Mutations in an antibody Fv modelled against PRTRC system protein C

The binder covers a surface made of the target's N-terminal segment and, further along the chain, a pair of strands joined by a glycine-rich turn. Aliphatic side chains, lysines and glutamates all lie within this patch. The target is PRTRC system protein C from Neisseriales, and the sequence used may be one domain of it. Nothing here rests on measurement: every structure and every effect on binding is a prediction.

Target sequence: MAIKTIVLKRTFKYGSINLPDPGSNLSIEQVLDTYAAAYPELITAVVEGPVEKGGVLVYEFRKAVGTKG

Starting design: VH: QVQLQESGPGLVKPSETLSLTCTVSGGEDYVEKFSWIRQPPGKGLEWIGYIFPDVLTKYNPSLKSRVTISVDTAKNQFSLNLNSVTAADTAVYYCARSEYEYDDDEDDHRTSEVWGQGTPVTVSS VL: DIVMTQSPLSLPVTPGEPASMSCRSSQSHDDRFGEDYVDWYLQKPGQSPQLLIYLTDKRHSGVSDRFSGSGSGTNFTLKISRVEAEDVGVYYCMQGYGNTETFGPGTKVDIK

Structure prediction before any mutation:
């Protein structure tokens, strides 16, 4: 068996803070909700990415600051 | 031990589609990335695109309108289609496979990469 | 679009002596999606490219500890502590930017 489908590792960034993946089975929305307990401003955050880096998917959470494209 | 073998026609007429296949043998249960790269005669390397099967596919913007990369897991193959070729598409075409072995620390995951031997393709009338 | 440059483009070397080459990218992404990095490849005459260094400074399996990588931002360096005859070939750096991968033009290493 040479080719298989395996889920990529995910990481999340909030500013300079690296947020570990709380569970690989969680949707991005569920990850955001999980971290909103520690960072309440993330309730309405914008999710950017993913960017693939060395086999890892990196997502950025940004505070909503109004309408930006 | 992972081995890759490119296959396909060595001569393609202008305006036709270049179709190449890479057959993969061996390998581990790691996250896999499959890439196509080309090298025109006497020139450097040019990335064509990559695929993480069922996850993510990305293409060189200069080729994106003409290129498709796909995977056939039943045959252990991934393929390149490049439409509407010209003489500028003459090159040696390489396939490559990258593996990513994760550990609990994001910064310490290990990368392993193997390339095929390359297959020359000439676009000529 | 990222432009990758490499310096020097041609590097004559003497076996037993150290060698160094550089790679520069036109843009940096350090702040949003992690630190910038490059991978380094060697293409020996008549062979396929092979990975030497990934994530700037990590040696690929089986690569001699004579090879080391360093750098950050837009400037990256590959060093060979003691050049051997089998090190002849073209060295390419490569960087991903916005899910696009770009190779530099290469540094050709030859014995003097």
């Amino acid at each position: 068996m040479a080719i298989k489908t395996i889920v990529l590792k995910r990481t999340f960034k909030y500013g300079s803070i690296n947020l570990p993946d709380p569970g690989s089975n969680l949707s991005i929305e569920q990850v955001l909700d999980t971290y909103a307990a520690a960072y309440p401003e993330l309730i309405t955050a914008v999710v950017e990415g993913p960017v693939e880096k060395g086999g890892v998917l990196v997502y950025e959470f940004r505070k909503a600051v109004g309408t930006k494209g | 031990q992972v081995q890759l073998q490119e296959s396909g026609p060595g001569l393609v007429k202008p305006s036709e589609t270049l179709s190449l296949t890479c057959t993969v043998s061996g390998g581990e249960d790691y996250v896999e990335k499959f890439s196509w790269i080309r090298q025109p005669p006497g020139k450097g390397l040019e990335w064509i695109g990559y695929i993480f099967p069922d996850v993510l596919t990305k293409y060189n913007p200069s080729l994106k309108s003409r290129v498709t990369i796909s995977v056939d897991t039943a045959k252990n193959q991934f393929s390149l289609n490049l439409n509407s070729v010209t003489a500028a598409d003459t090159a040696v075409y390489y396939c490559a496979r990258s593996e990513y072995e994760y550990d609990d620390d994001e910064d310490d995951h290990r990368t392993s990469e193997v390339w095929g031997q390359g297959t020359p393709v000439t676009v000529s009338s | 679009d990222i432009v990758m440059t490499q310096s020097p483009l041609s590097l004559p070397v003497t076996p037993g002596e150290p060698a160094s080459m550089s790679c520069r990218s036109s843009q940096s992404h350090d702040d949003r999606f992690g630190e910038d990095y490059v991978d380094w490849y060697l293409q020996k005459p008549g062979q396929s490219p092979q990975l030497l260094i990934y994530l700037t400074d990590k040696r690929h399996s089986g690569v001699s500890d004579r090879f080391s990588g360093s750098g950050s931002g837009t400037n990256f360096t590959l060093k060979i502590s003691r050049v051997e005859a089998e090190d002849v070939g073209v060295y390419y750096c490569m960087q991903g930017y916005g899910n696009t991968e770009t190779f530099g033009p290469g540094t050709k290493v030859d014995i003097k």

Binder residues carry the prefix VH or VL and are numbered sequentially along each chain, not by an antibody numbering scheme. In the starting model, VH lies along target residues A2 to K9 and reaches the turn, while VL meets the strands between target E48 and E60. Each round mutates the best design so far and is compared with it.

Round 1. VH Y30→I replaces a CDR-H1 tyrosine that only grazes target I6. Predicted affinity is essentially unchanged, and the mutation is not kept. The isoleucine makes the same glancing contact, while framework residue VH V24 loses touch with target I3. Position 30 probably sits too far toward the rim for an aliphatic side chain to gain anything over a ring.

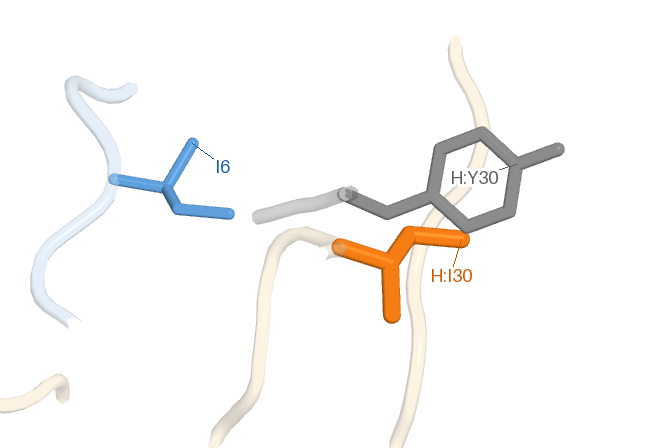
VH Y30→I beside target I6, with the old side chain in gray, the new one in orange and the target in blue. Throughout, dashed lines are the polar contacts of just the one model drawn; the text counts only contacts that most of the models share.

Round 2. VH F52→E alters a CDR-H2 phenylalanine that rests against target L8, E52 and G55. The variant is expected to be a weaker binder and is discarded. Its model is too uncertain in placement for new contacts to be read. A plausible explanation is that glutamate removes a broad nonpolar surface from target L8 and also brings a negative charge toward target E52.

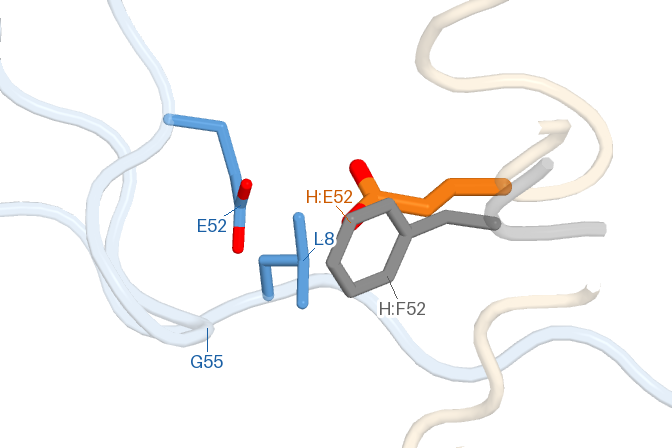
VH F52→E, shown with target L8, E52 and G55.

Round 3. VL G34→A adds a methyl group in CDR-L1, where the glycine has only marginal contact with target K13 and K53. The mutation is predicted to improve binding, and the variant becomes the best design so far. The alanine lies against target K53, as does VL L55 of CDR-L2. Backbone hydrogen bonds appear from VL D31 to target K13 and from VL F33 to target E60, although VL Y37 loses its bond to the backbone of target G54. Because alanine allows fewer backbone conformations than glycine, it may help settle the loop against the strands.

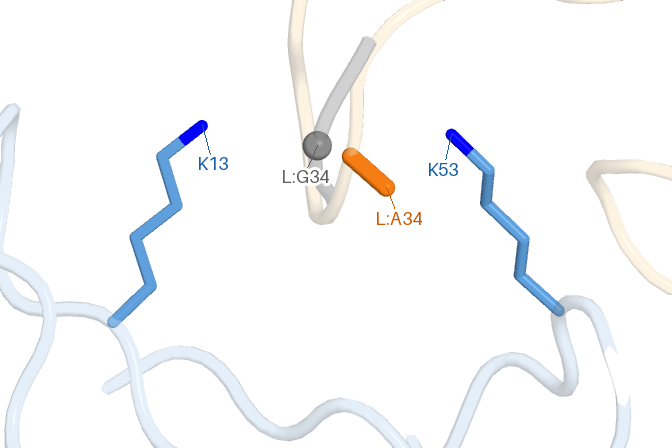
VL G34→A, shown with target K13 and K53.

Round 4. VL Y97→R changes a CDR-L3 tyrosine that has no persistent contact with the target. Predicted affinity decreases, so the tyrosine stays. The arginine finds no lasting partner either, and the backbone hydrogen bonds from VL D31 to target K13 and from VL F33 to target E60 disappear. Direct contacts do not explain the result; the tyrosine may help support neighbouring CDR-L1.

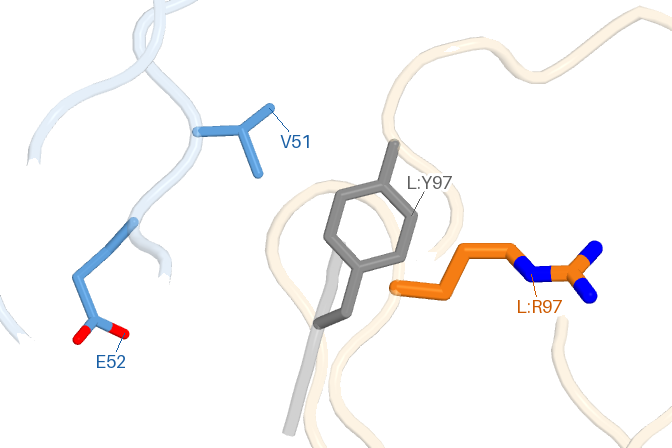
VL Y97→R, shown with target V51 and E52.

Round 5. VH D107→S removes a charge from the acidic stretch of CDR-H3, at a residue that does not regularly touch the target. There is no appreciable predicted gain or loss, and the aspartate is retained. Serine likewise stays clear of the target. Elsewhere VH E106 comes to rest against target K9, and VH V24 loses contact with target I3. This particular charge seems to matter little to the interface.

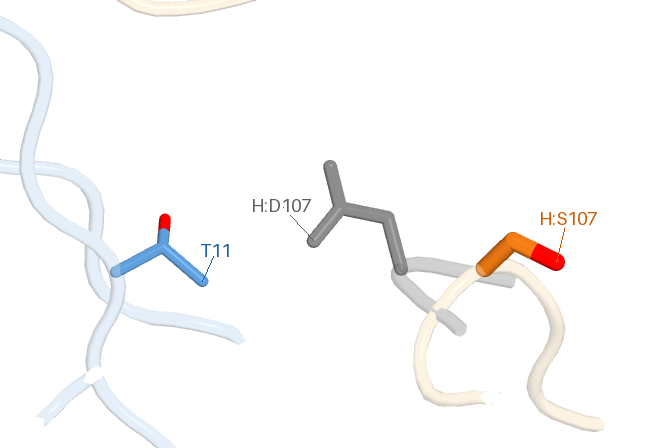
VH D107→S, shown with target T11.

Round 6. VL E35→D shortens a CDR-L1 residue whose backbone forms a hydrogen bond to target K53. The variant is expected to bind about as well as the best design so far and does not replace it. Aspartate keeps the same bond. With the contact made through the main chain and the charge conserved, one methylene group probably makes little difference.

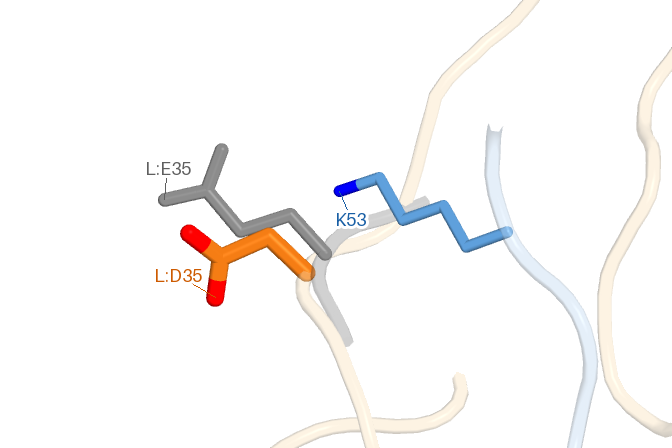
VL E35→D, shown with target K53.

Round 7. VH Y30→F takes the hydroxyl off the tyrosine that brushes target I6. Predicted affinity holds level, and the mutation is set aside. Phenylalanine touches target I6 just as lightly, and nearby VH E32 gains a hydrogen bond to the backbone of target K4. Together with round 1, this suggests that neither the hydroxyl nor the ring contributes much.

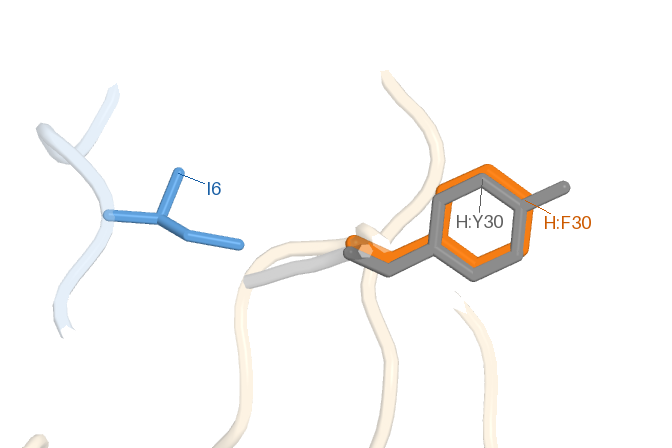
VH Y30→F, shown with target I6.

Round 8. VH E32→Q converts an acid to an amide in CDR-H1, where the glutamate makes only slight contact with target A2, I3 and K4. The result is a predicted gain, and the mutation is carried forward with VL G34→A. Glutamine forms hydrogen bonds to the backbone of target A2 and K4. Its amide can donate to backbone carbonyls as well as accept from backbone NH groups, whereas a carboxylate can only accept. That versatility, at a lower cost of shedding water, probably suits the exposed main chain here.

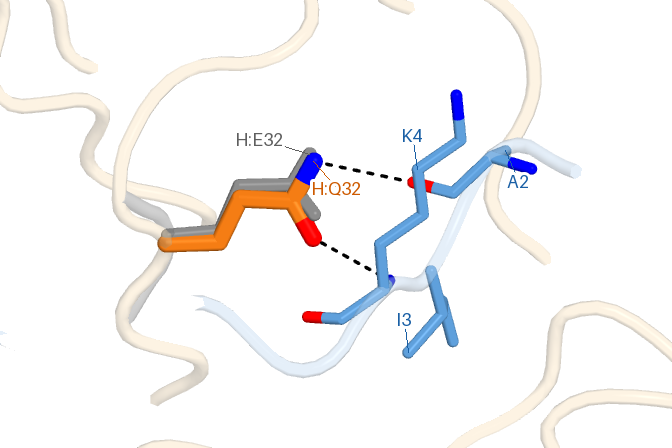
VH E32→Q, shown with target A2, I3 and K4.

Round 9. VH F52→N puts a small neutral amide in place of the ring that contacts target L8, E52 and G55. The predicted loss is large, and the phenylalanine stays. Of those partners, asparagine reaches only target L8. VH L56 also loses contact with target E52, and the hydrogen bonds from VH Q32 to target A2 and from VL F33 to target E60 are gone. A new salt bridge between VH K33 and target E52 does not compensate. Since a neutral and an acidic replacement both fare worse, the likely common cause is loss of the ring that spans the gap between the target's N-terminal segment and its turn.

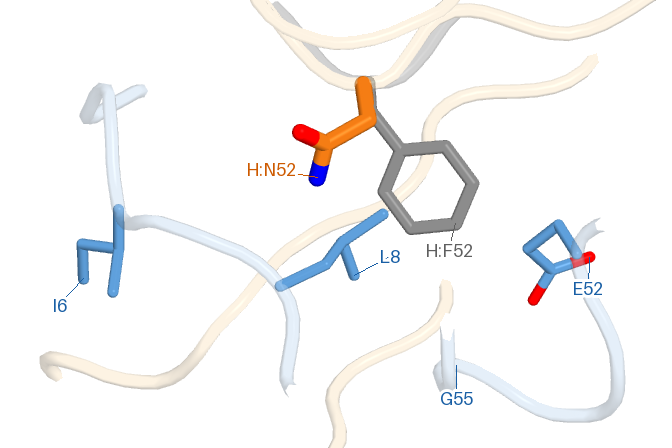
VH F52→N, shown with target I6, L8, E52 and G55.

Round 10. VL F33→R replaces a CDR-L1 phenylalanine that lies across target E48, G49, V51, V58, Y59 and E60, with a backbone hydrogen bond to the last of these. The mutation is predicted to impair binding and is dropped. Arginine forms a salt bridge with target E60, but it sits near the like charge of target R62 and reproduces none of the ring's packing. The loop also loses the bond from VL D31 to target K13, the salt bridge from VL R32 to target E48, and the contact of VL A34 with target K53. Covering the target's valines appears to be worth more than an added ion pair.

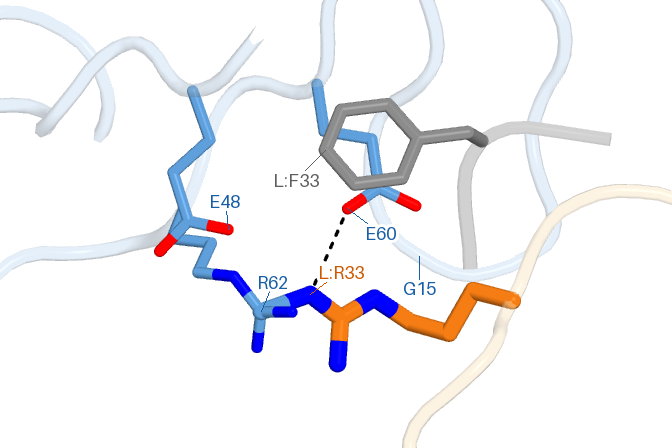
VL F33→R, with the old binder laid onto the new pose, shown with target G15, E48, E60 and R62.

Round 11. VL R32→Y changes the adjacent arginine, which forms salt bridges with target E48 and E60, leans on E60 and lies close to target R62. A weaker binder is expected, so the arginine is retained. Tyrosine still rests against target E60 but cannot form the salt bridges. VL F33 loses its contact with target V58 and its backbone bond to target E60, and VL D31 loses its bond to target K13. Attraction to the glutamates probably outweighs any repulsion from target R62 and helps hold the loop in place.

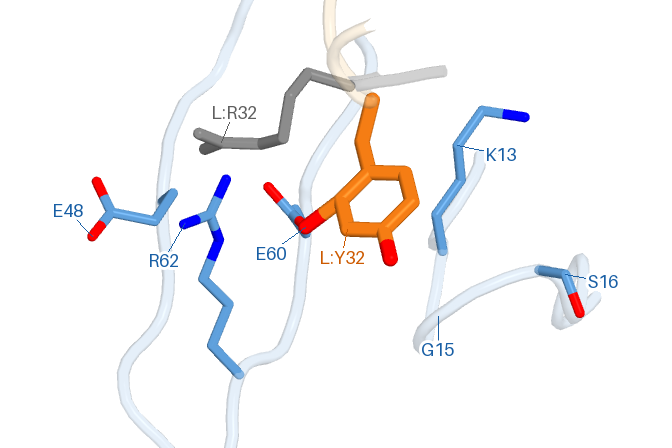
VL R32→Y, shown with target K13, G15, S16, E48, E60 and R62.

Round 12. VL E101→R reverses the charge of a CDR-L3 glutamate that sits close to target E52, itself an acid. Predicted affinity increases, and this variant takes over as the best design so far. Arginine forms a salt bridge with target E52 and a hydrogen bond to its backbone. VH P53 gains a backbone bond to target T5, while contacts are lost between VL F33 and target Y59 and between VL A34 and target K53. Turning a repulsion into an attraction is the likely source of the gain.

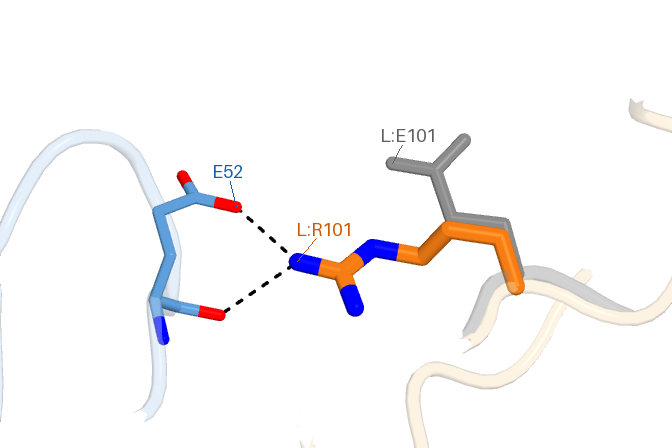
VL E101→R, shown with target E52.

Round 13. VH Y30→I is tried again, now alongside the three retained mutations, with the tyrosine still skimming target I6. The predicted effect is neutral, and the mutation is not adopted. Isoleucine remains in light contact with target I6. VH Q32 settles against target I3 and K4, while VH N76 loses its hydrogen bond to the backbone of target I3. Position 30 appears peripheral in this background too.

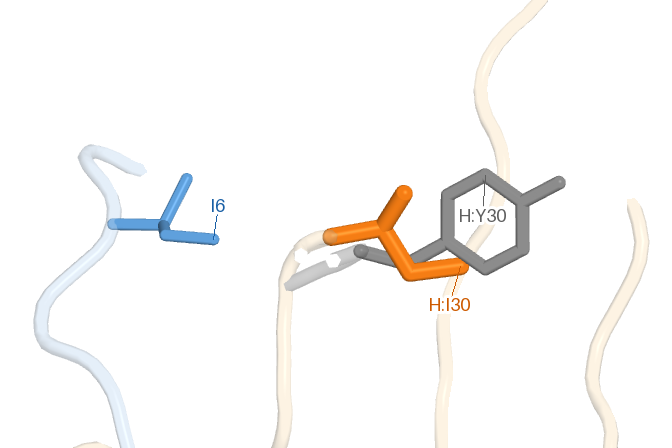
VH Y30→I in the later background, shown with target I6.

Round 14. VH V55→P alters a CDR-H2 valine that touches target L8. The variant is expected to be neither a stronger nor a weaker binder, and the valine is kept. Proline makes no lasting contact with the target. VH P53 and VH D54 both lose their hold on target T5, although VH P53 now lies against target K4. The contacts do not explain why these losses cost so little; the tip of the loop may simply contribute less than VH F52 does.

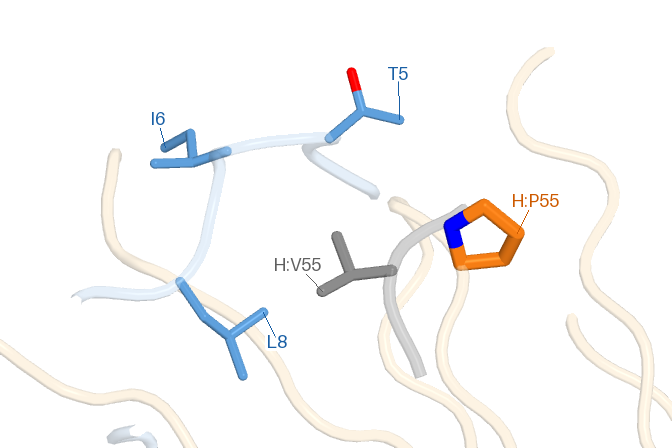
VH V55→P, shown with target T5, I6 and L8.

Round 15. VH Y100→V shrinks a CDR-H3 tyrosine that lies against target G54 and G55. Predicted affinity stays about the same, and the mutation is not carried forward. Valine contacts the same glycines. VH H109 loses its packing and hydrogen bond with target G54, while VH D104 gains a salt bridge with target K9. A smaller nonpolar side chain seems sufficient to meet the turn, though the neighbouring changes may also offset each other.

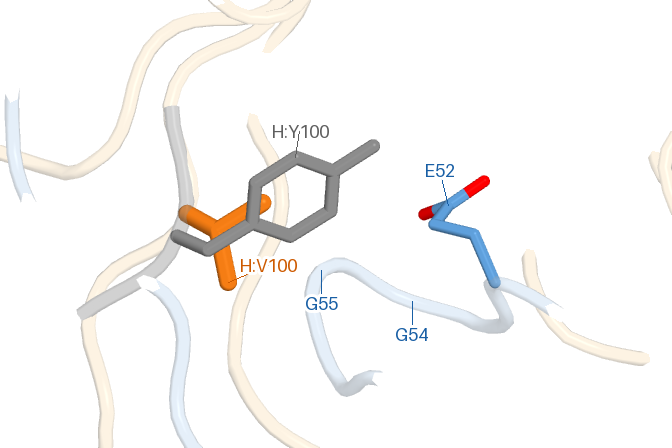
VH Y100→V, shown with target E52, G54 and G55.

The best design overall is that of round 12, carrying VH E32→Q and VL G34→A/E101→R. It is expected to be a much stronger binder than the starting design, although its modelled interface is only moderately certain.

Final design: VH: QVQLQESGPGLVKPSETLSLTCTVSGGEDYVQKFSWIRQPPGKGLEWIGYIFPDVLTKYNPSLKSRVTISVDTAKNQFSLNLNSVTAADTAVYYCARSEYEYDDDEDDHRTSEVWGQGTPVTVSS VL: DIVMTQSPLSLPVTPGEPASMSCRSSQSHDDRFAEDYVDWYLQKPGQSPQLLIYLTDKRHSGVSDRFSGSGSGTNFTLKISRVEAEDVGVYYCMQGYGNTRTFGPGTKVDIK

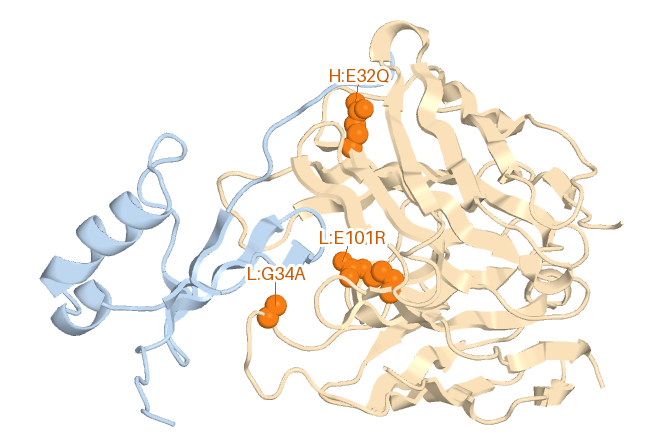
The final complex, with the target in pale blue, the binder in pale orange and the side chains that differ from the start as orange spheres.

Against this target, the predictions favor aromatic rings at VH 52, over target L8, E52 and G55, and at VL 33, over target V51 and V58. They favor arginine facing the target's glutamates, at VL 32 for E48 and E60 and at VL 101 for E52. Glutamine at VH 32 suits the exposed N-terminal backbone, and alanine is preferred to glycine at VL 34. In the final model, VH framework residues also cover target A2 and I3, and VH Y102 contacts target K9 and G55, but these were not varied. VH 30, 55, 100 and 107 and VL 35 tolerate the substitutions tried without a predicted gain. The models argue against polar or charged replacements for either interface ring, an acid at VL 101, removing the charge at VL 32, and arginine in place of VL Y97, even though that tyrosine has no lasting contact with the target.